# Side-chain substitutions in a minibinder against a VRR-NUC domain protein

A site built largely from loops poses a particular chemical problem: much of its hydrogen-bonding capacity lies in the backbone, so a binder must reach those polar groups while also covering the nonpolar side chains between them. Here the site belongs to a VRR-NUC domain-containing protein from Oceanospirillales, and the binder is a helical protein of 79 residues. All structures and binding effects are model predictions, and experiments might show otherwise.

Target sequence: MRDREGSEQAAFFNWLRVRHPAVFDMAYHVPNGGSRKGGQKEGARLKAQGVKAGVPDICIAIPRGGYFGLYIEFKATPPHNAVVSVTQKAWLEKLASQGYKSVLCKGFDALKAEVEAYLSLPVTRALRE

Starting binder: SHEAQVDYLLKEIIRKNPRFGRAVLRAYRRYRREARRARPRDRRRVHRRFLRELRRLHRRHPGVNPGVLRRLLFVFSPQ

Backbone model:
């Protein structure tokens, strides 16, 4: 199988579209592993356009639980050899330091569970009258 | 409700950072008492003092992720 991680992620977005269409409208994938077939010129072009290594795969731009949004690094279901790079770990920490929820999810079931738990939280709001 | 949000936020912070979270809860309770007793003209000053105390508490607990402070400051900011 060429890309089990990608297949599980596609299944997640299809599930989200059907089950939580309003959330689906505020969710997106960050493509962060452009093809190396274009060589150094393609890599430099993508970097110049703002592509950054290690950015978490999924963003849900909905503020809940006092967090400003949810970022998820996604890995295929175990026992697939799911390695989290130093760059990926640094991104999760940087996002946390800015007030986002940033998590690692291994597999489709974990991803669904995390998103459902997050969406069950109260809306993040400032103090008001 | 905003109270439900505050309740969830404080419980989560206490669970993950017990010493810091309990200090925040004590500061929040003091703020609530002071705000109830304050004249309307003094309520902004009382509120700003509470926000300054949240920052001071975070400085005393440097192991607590700065994002936790950002969330607290946002949730308690006036709108």
């Amino acid at each position: 199988m060429r890309d089990r991680e990608g297949s599980e992620q596609a299944a997640f977005f299809n599930w989200l579209r059907v089950r939580h269409p309003a959330v689906f409208d505020m969710a997106y994938h960050v493509p962060n592993g452009g093809s190396r077939k274009g060589g150094q010129k393609e890599g430099a072009r993508l970097k110049a356009q703002g592509v950054k290594a290690g950015v978490p795969d999924i963003c849900i731009a909905i503020p809940r639980g006092g967090y400003f949004g949810l970022y998820i690094e996604f890995k295929a279901t175990p026992p697939h050899n799911a390695v989290v790079s130093v760059t990926q770990k640094a991104w999760l920490e940087k996002l946390a330091s800015q007030g986002y929820k940033s998590v690692l999810c291994k597999g489709f079931d974990a991803l669904k569970a995390e998103v459902e738990a997050y969406l069950s939280l109260p809306v993040t709001r400032a103090l008001r009258e | 409700s905003h109270e439900a949000q505050v309740d969830y936020l404080l419980k989560e912070i206490i669970r993950k950072n017990p010493r810091f979270g309990r200090a925040v809860l004590r500061a929040y309770r003091r703020y609530r008492r002071e705000a109830r007793r304050a004249r309307p003209r003094d309520r902004r000053r009382v509120h700003r003092r509470f926000l300054r105390e949240l920052r001071r508490l975070h400085r005393r607990h440097p192991g607590v992720n700065p994002g936790v402070l950002r969330r607290l400051l946002f949730v308690f900011s006036p709108q």

Each variant is made from, and compared with, the template, meaning the best design so far. Target residues are labelled as such, and all others belong to the binder.

## Variant 1

The substitution Tyr8 to Met replaces a helix 1 ring that rests on target Gly65, Leu121 and Pro122. Computed binding goes down. Methionine still reaches target Leu121 and Pro122 but loses the glycine, suggesting that a narrow, flexible chain covers this patch less well than tyrosine.

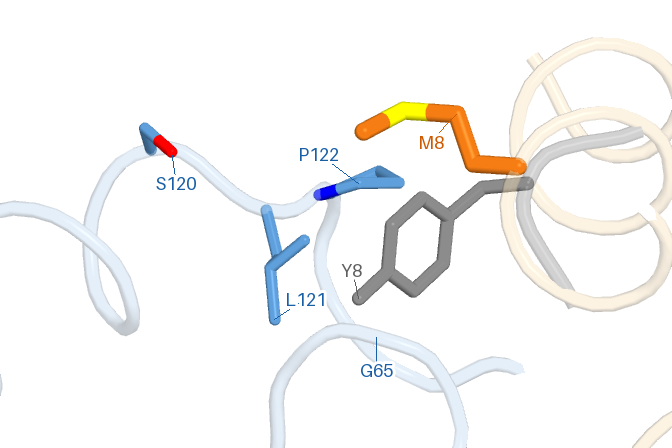
Tyr8 to Met, with the old side chain in gray, the new one in orange, and target Gly65, Ser120, Leu121 and Pro122 in blue. These views use one predicted model apiece and draw its polar contacts as dashes; the text goes by what most predictions agree on, which may be fewer bonds.

## Variant 2

This variant combines Tyr8 to Trp, Lys16 to Tyr, Asn65 to Asp and Gly67 to Thr. Tyr8 covers the patch just described, Lys16 grazes target Tyr67, and Asn65 and Gly67 hydrogen-bond to the backbone of target Ser97. The set is predicted to destabilize the complex greatly. No reliable bound arrangement emerges, so crowding by tryptophan or threonine is only a possible cause.

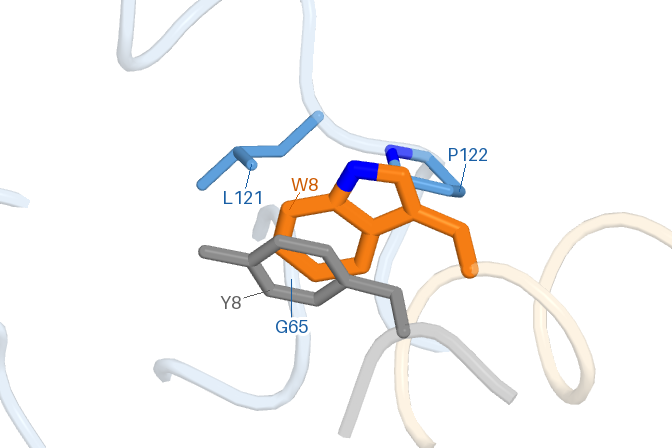
Tyr8 to Trp beside target Gly65, Leu121 and Pro122.

## Variant 3

Leu9 to Asn alters a helix 1 residue that only brushes target Gly65. Computed binding falls sharply, and the binder cannot be placed with confidence. So faint a contact hardly explains the loss. Asparagine, polar and a poor helix former, may disturb the binder's own packing.

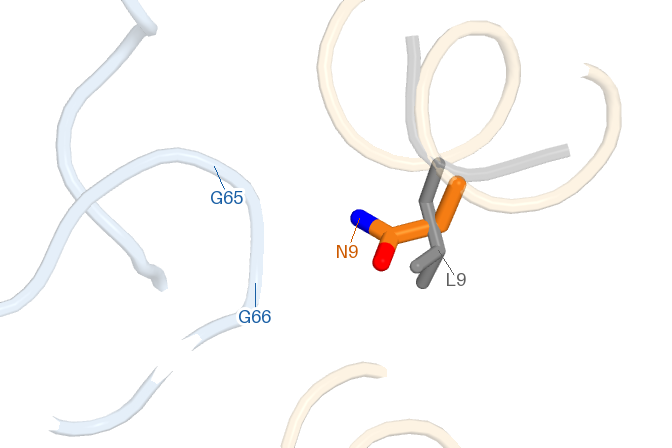
Leu9 to Asn near target Gly65 and Gly66.

## Variant 4

His2 to Tyr enlarges a ring at the start of helix 1 that lies against target Leu127. The substitution is predicted to stabilize the complex and enters the template. Tyrosine spans target Arg125, Ala126 and Leu127, while Ala4 gains contact with target Pro122. The larger aromatic side chain probably seats the helix more fully along this loop.

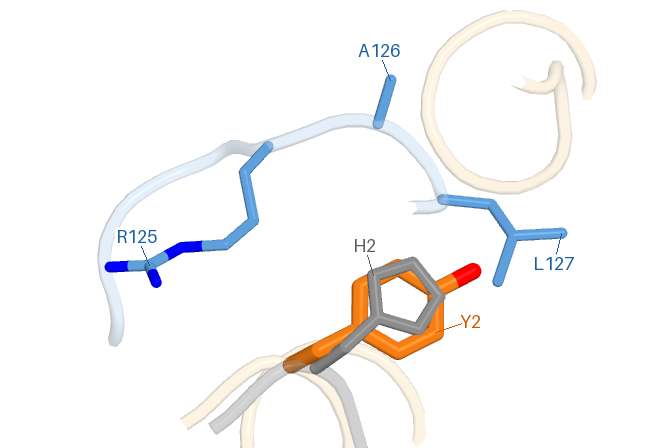
His2 to Tyr alongside target Arg125, Ala126 and Leu127.

## Variant 5

Ser1 to Met, Tyr2 to Ala, Arg71 to Asp and Pro78 to Glu come together. Ser1 and Pro78 make marginal contacts, and Tyr2 covers the loop around target Ala126. Arg71, in helix 4, hydrogen-bonds to the backbone of target Gly65 and Gly66. Computed binding drops steeply, leaving no dependable pose. Aspartate cannot donate arginine's hydrogen bonds and alanine lacks tyrosine's surface, so either could contribute.

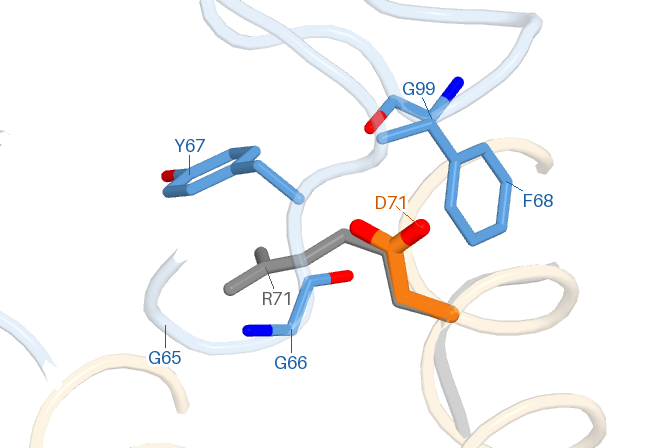
Arg71 to Asp, with the variant overlaid on the template's pose, near target Gly65, Gly66, Tyr67 and Gly99.

## Variant 6

Glu12 to Gln neutralizes a helix 1 side chain that lies against target Tyr67 and hydrogen-bonds to it. The change is predicted to destabilize the complex. Glutamine keeps only a glancing contact, probably because its amide accepts a hydrogen bond from the phenolic hydroxyl less readily than a carboxylate does.

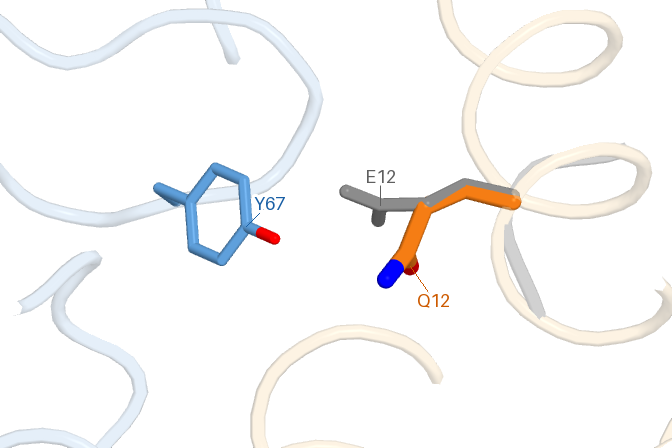
Glu12 to Gln next to target Tyr67.

## Variant 7

The substitutions are Tyr8 to Phe, Glu12 to Asp, Phe74 to Ile and Phe76 to Glu. Tyr8 touches target Gly65 and Leu121, and Glu12 bonds to target Tyr67. In helix 4, Phe74 nestles against target Phe68, Thr124, Arg125 and Ala126, while Phe76 skims target Leu127. Computed binding goes far down, and the binder's placement becomes uncertain. A shortened acid and lost aromatic rings are plausible causes that cannot be separated.

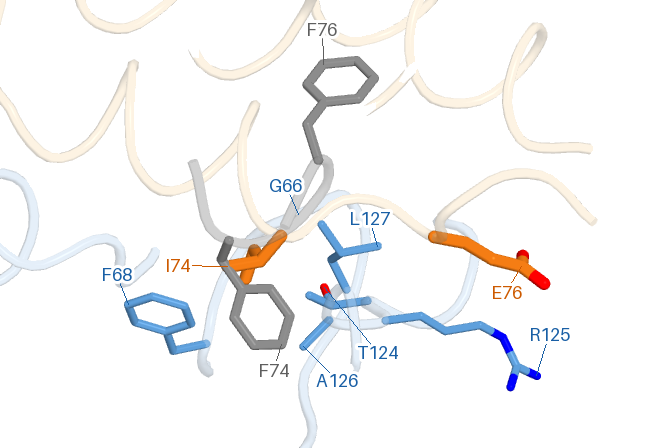
Phe74 to Ile and Phe76 to Glu, with target Phe68 and Thr124 through Leu127.

## Variant 8

Leu9 to Ile is paired with Arg70 to Lys. Leu9 scarcely reaches target Gly65, while Arg70, in helix 4, bonds to the backbone of target Ser97 and leans on target Gln98. Computed binding goes up, and both substitutions join the template. Isoleucine fits against target Gly65 and Gly66. Lysine contacts both of arginine's partners without the hydrogen bond. Branching nearer the backbone may let isoleucine cover the glycines better, although neither change is tested alone.

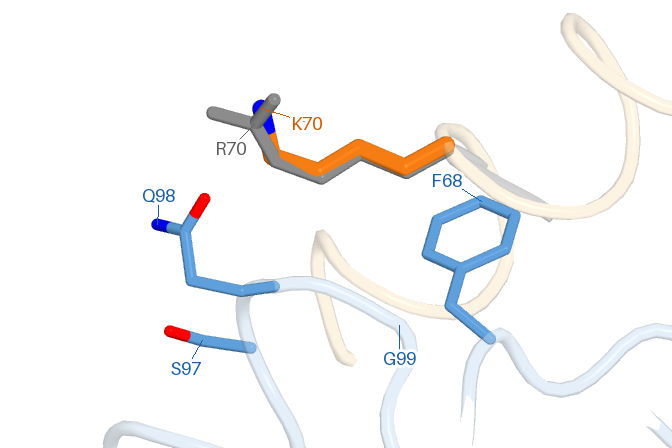
Arg70 to Lys near target Phe68, Ser97, Gln98 and Gly99.

## Variant 9

His47 to Arg lengthens a helix 3 residue that, in this template, lightly touches target Leu127. Computed binding is essentially unchanged, and the template keeps histidine. Arginine rests on that leucine and forms a salt bridge with target Glu129, but Tyr2 loses contact with target Arg125. The gain and loss may cancel, or the ion pair may be worth little in water.

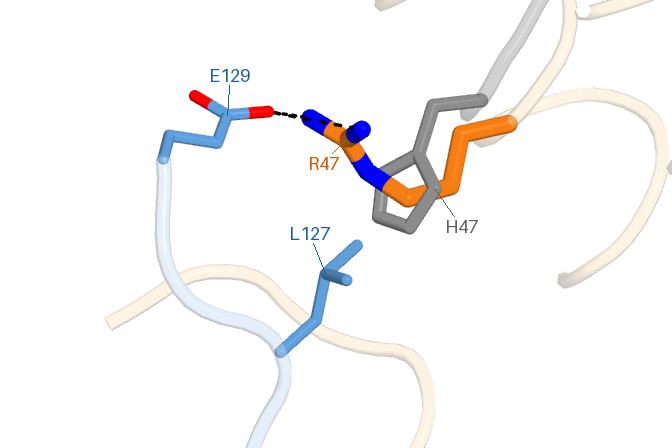
His47 to Arg with target Leu127 and Glu129.

## Variant 10

This variant carries Ile14 to Val, Ala35 to Leu, Asn65 to Gln and Phe74 to Tyr. Ile14 and Ala35 have no persistent target contact. Asn65, in the loop before helix 4, now bonds to target Glu93 and touches target Ala96, while Phe74 sits against target Phe68 and Thr124 through Ala126.

The combination is predicted to stabilize the complex and becomes the template. Glutamine retains asparagine's contacts and adds hydrogen bonds to the backbone of target Glu93 and Ser97. Tyr74 keeps the same neighbors, and Val14 and Leu35 stay off the interface. Glutamine's longer reach is a reasonable explanation, but the gain belongs to the whole set.

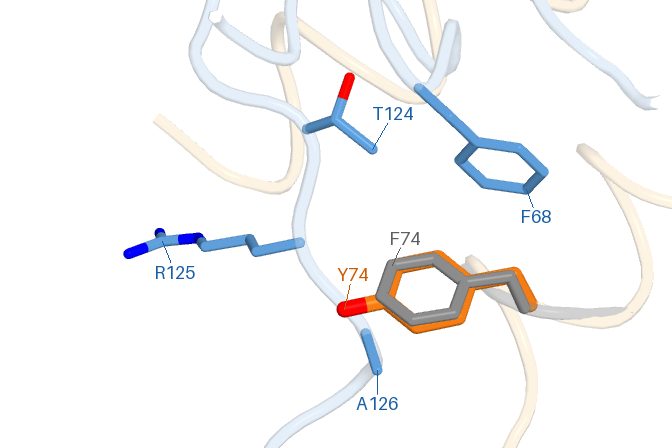
Phe74 to Tyr among target Phe68, Thr124, Arg125 and Ala126.

## Variant 11

Ser1 to Trp and Ser77 to Leu add bulk near opposite ends of the chain. Ser1 grazes target Pro122, and Ser77 shares a backbone hydrogen bond with target Leu127. A large destabilization is predicted. Trp1 finds no lasting partner and Leu77 loses the bond. Tyr2 and His47 also part from target Leu127, although Gln79 picks up target Arg128. The binder's tail may have shifted along the target loop.

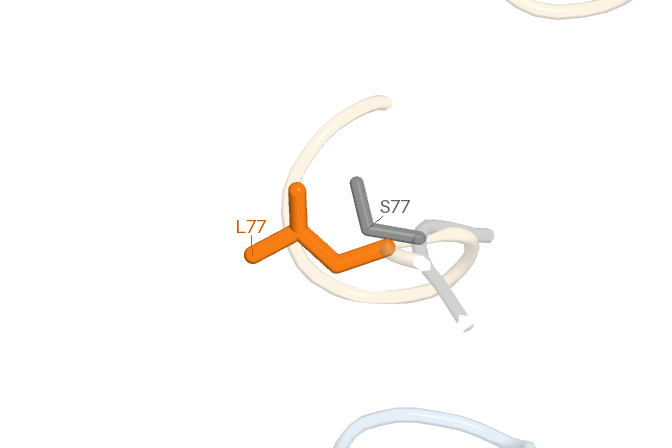
Ser77 to Leu, with no target residue near enough to be drawn.

## Variant 12

Val75 to Ile and Ser77 to Ala alter residues at the end of helix 4 and just beyond, both bonded through their backbones to target Leu127. Computed binding goes down. Ile75 keeps its bond but Ala77 does not, and Ile9 and His47 lose their packing against the target. Since the bond disappears with both alanine and leucine, serine may favor the required backbone shape, though each case includes another substitution.

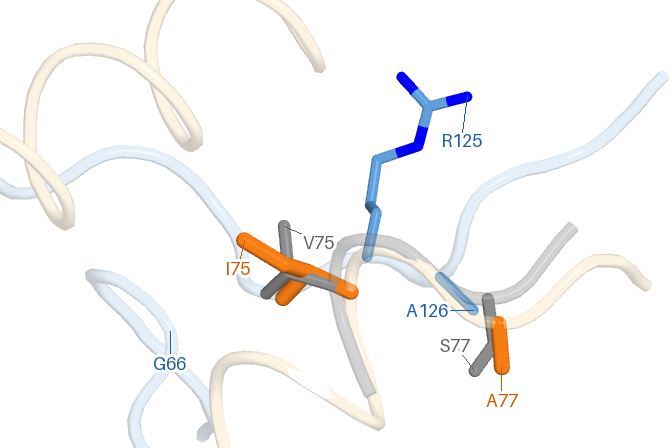
Val75 to Ile and Ser77 to Ala, with target Gly66, Arg125 and Ala126.

## Variant 13

Tyr2 to Arg exchanges the ring covering target Arg125, Ala126 and Leu127 for a flexible cation. This is predicted to destabilize the complex strongly. Of those partners arginine keeps only the leucine, and it also lies against target Arg128. Reduced coverage and repulsion between like charges probably both contribute.

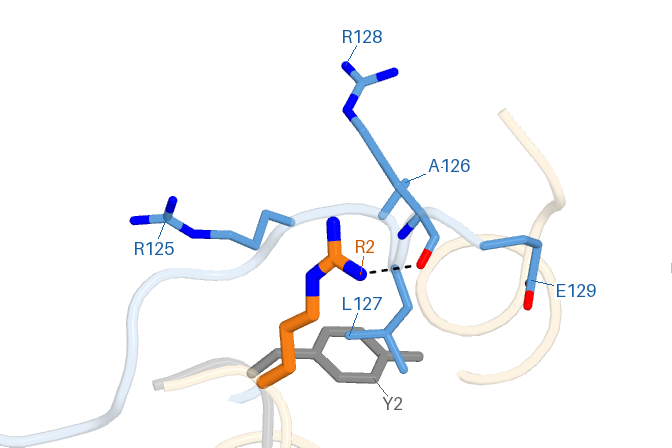
Tyr2 to Arg beside target Arg125 through Glu129.

## Variant 14

Ser1 to Leu, Gln65 to Arg, Arg71 to Glu and Pro78 to Gln are introduced together. Ser1 is peripheral, Gln65 bonds to target Glu93 and Ser97, Arg71 bonds to target Gly65 and Gly66, and Pro78 now rests on target Leu127 and Glu129. Computed binding plunges, with no trustworthy pose. One suspect is Glu71, which would offer an acceptor to backbone carbonyls that need a donor.

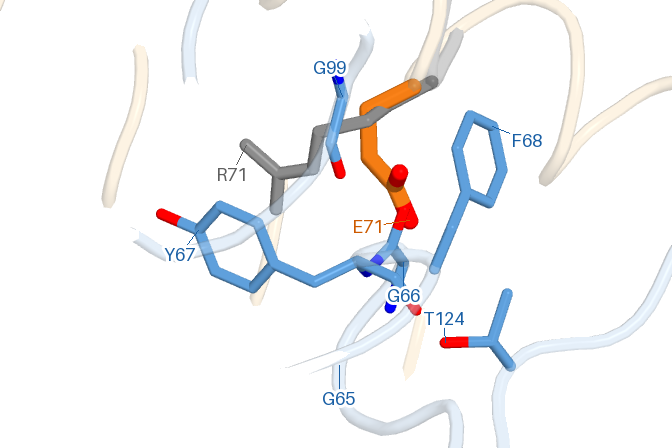
Arg71 to Glu, with the variant superimposed on the template's pose, near target Gly65, Gly66, Tyr67 and Gly99.

## Variant 15

Ala4 to Arg and Lys70 to Phe replace residues touching target Pro122 and target Ser97 and Gln98, respectively. The pair is predicted to destabilize the complex. Arg4 keeps the proline contact, whereas Phe70 retains only target Gln98. A rigid nonpolar ring may suit this polar helix end less well than lysine or arginine, though Arg4 could share responsibility.

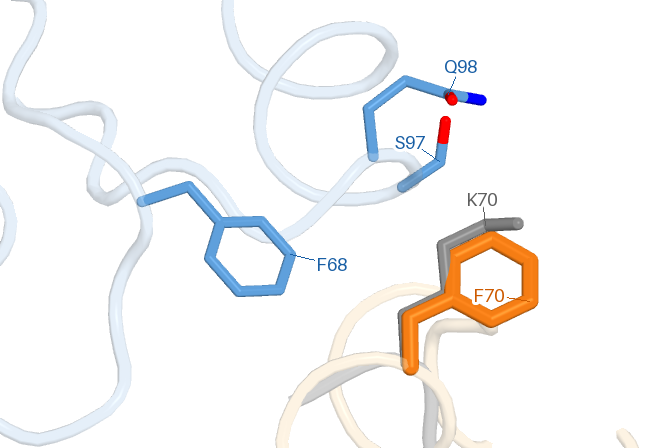
Lys70 to Phe near target Phe68, Ser97 and Gln98.

## Variant 16

Here the substitutions are Tyr8 to Leu, Ile9 to Leu, Arg71 to Gln and Pro78 to Phe. The first three original residues converge on target Gly65, while Pro78 lies against target Leu127 and Glu129. Computed binding goes down sharply. Leu8 contacts only target Pro122, Leu9 merely brushes the glycines, and Phe78 moves to target Arg128. Gln71 bonds to target Gly66 but no longer to target Gly65. Ala4, Glu12 and His47 also lose packing, suggesting a general loosening.

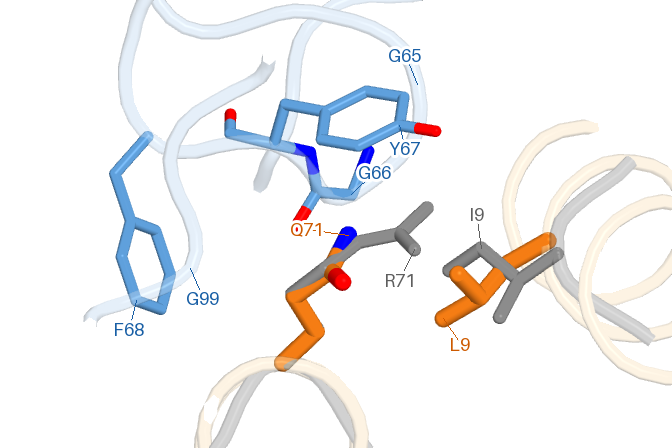
Arg71 to Gln and Ile9 to Leu, with target Gly65 through Phe68 and Gly99.

## Variant 17

Gln65 to Leu, Pro66 to Thr, Arg71 to Lys and Phe76 to Tyr fall in or beside helix 4. Gln65 and Arg71 hydrogen-bond to the target backbone, while Pro66 and Phe76 skim target Ser97 and Leu127, respectively. The complex is predicted to be far less stable, and its geometry is unresolved. Leucine's side chain cannot hydrogen-bond and lysine lacks arginine's broad array of donors, so either may matter.

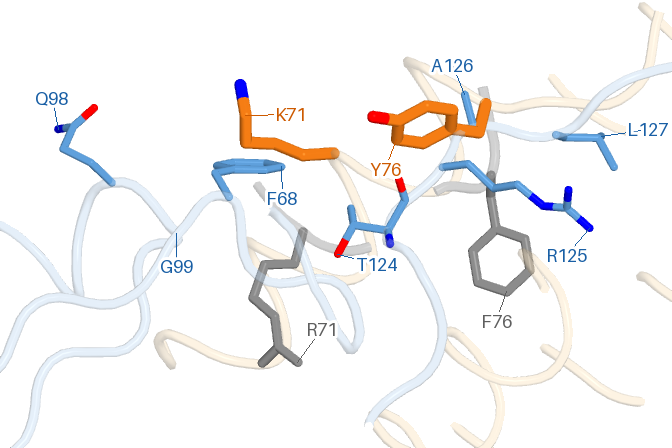
Arg71 to Lys and Phe76 to Tyr, with the variant laid over the template's pose, near target Phe68, Gly99 and Thr124 through Leu127.

## Variant 18

Ile9 to Tyr puts an aromatic ring where isoleucine meets target Gly65 and Gly66. Computed binding falls by a large margin. Tyrosine keeps both glycines and reaches target Leu127, and Arg32 gains a salt bridge with target Glu129. However, Tyr2, Ala4 and Gln5 lose target Ala126, Pro122 and Thr124, respectively. The ring probably displaces helix 1, at a cost that the new contacts do not repay.

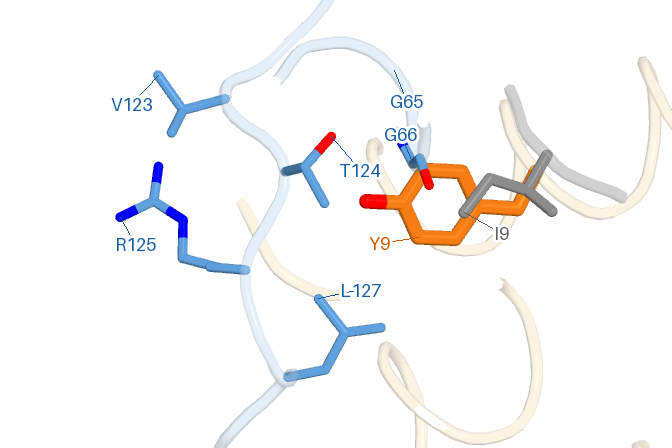
Ile9 to Tyr with target Gly65, Gly66, Thr124 and Leu127.

## The resulting design

Variant 10 is the best design overall, with computed binding far above that of the starting binder. It carries His2 to Tyr, Leu9 to Ile, Ile14 to Val, Ala35 to Leu, Asn65 to Gln, Arg70 to Lys and Phe74 to Tyr.

Final sequence: SYEAQVDYILKEIVRKNPRFGRAVLRAYRRYRRELRRARPRDRRRVHRRFLRELRRLHRRHPGVQPGVLKRLLYVFSPQ

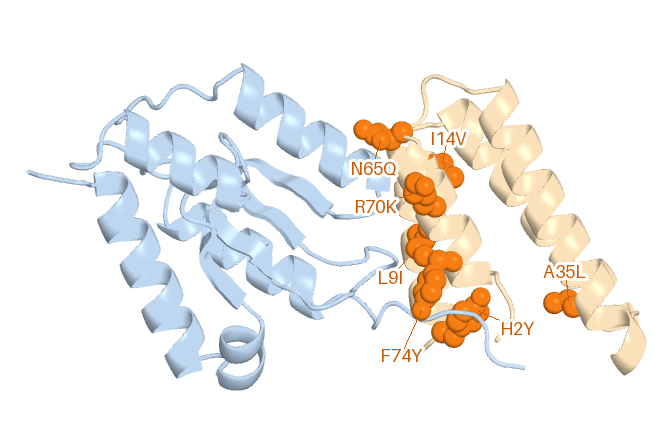
The whole final complex, with the target in pale blue, the binder in pale orange and side chains that differ from the start as orange spheres.

## What this target wants from a binder

The clearest preferences come from single substitutions in helix 1. The predictions favor tyrosine at position 2 along target Arg125 to Leu127, tyrosine at 8 against target Gly65 and Leu121, and glutamate at 12 for target Tyr67. Position 9 appears to need a medium-sized aliphatic side chain.

Evidence elsewhere comes mainly from combined substitutions and is less certain. It favors glutamine at 65 for target Glu93 and Ser97, glycine at 67, a flexible polar chain such as lysine at 70, and an aromatic ring at 74 against target Phe68. Arg71 bonds to target Gly65 and Gly66, and every variant replacing it has much weaker computed binding. Val75, Ser77 and Gln79 hold target Leu127 through backbone hydrogen bonds that seem worth preserving.

The predictions disfavor arginine at position 2 near target Arg128, a small polar or bulky residue at 9, loss of the charge at 12, and probably nonpolar replacements for Ser77. They give no advantage to added contacts, even salt bridges, that come at the expense of helix 1's fit against the target loop.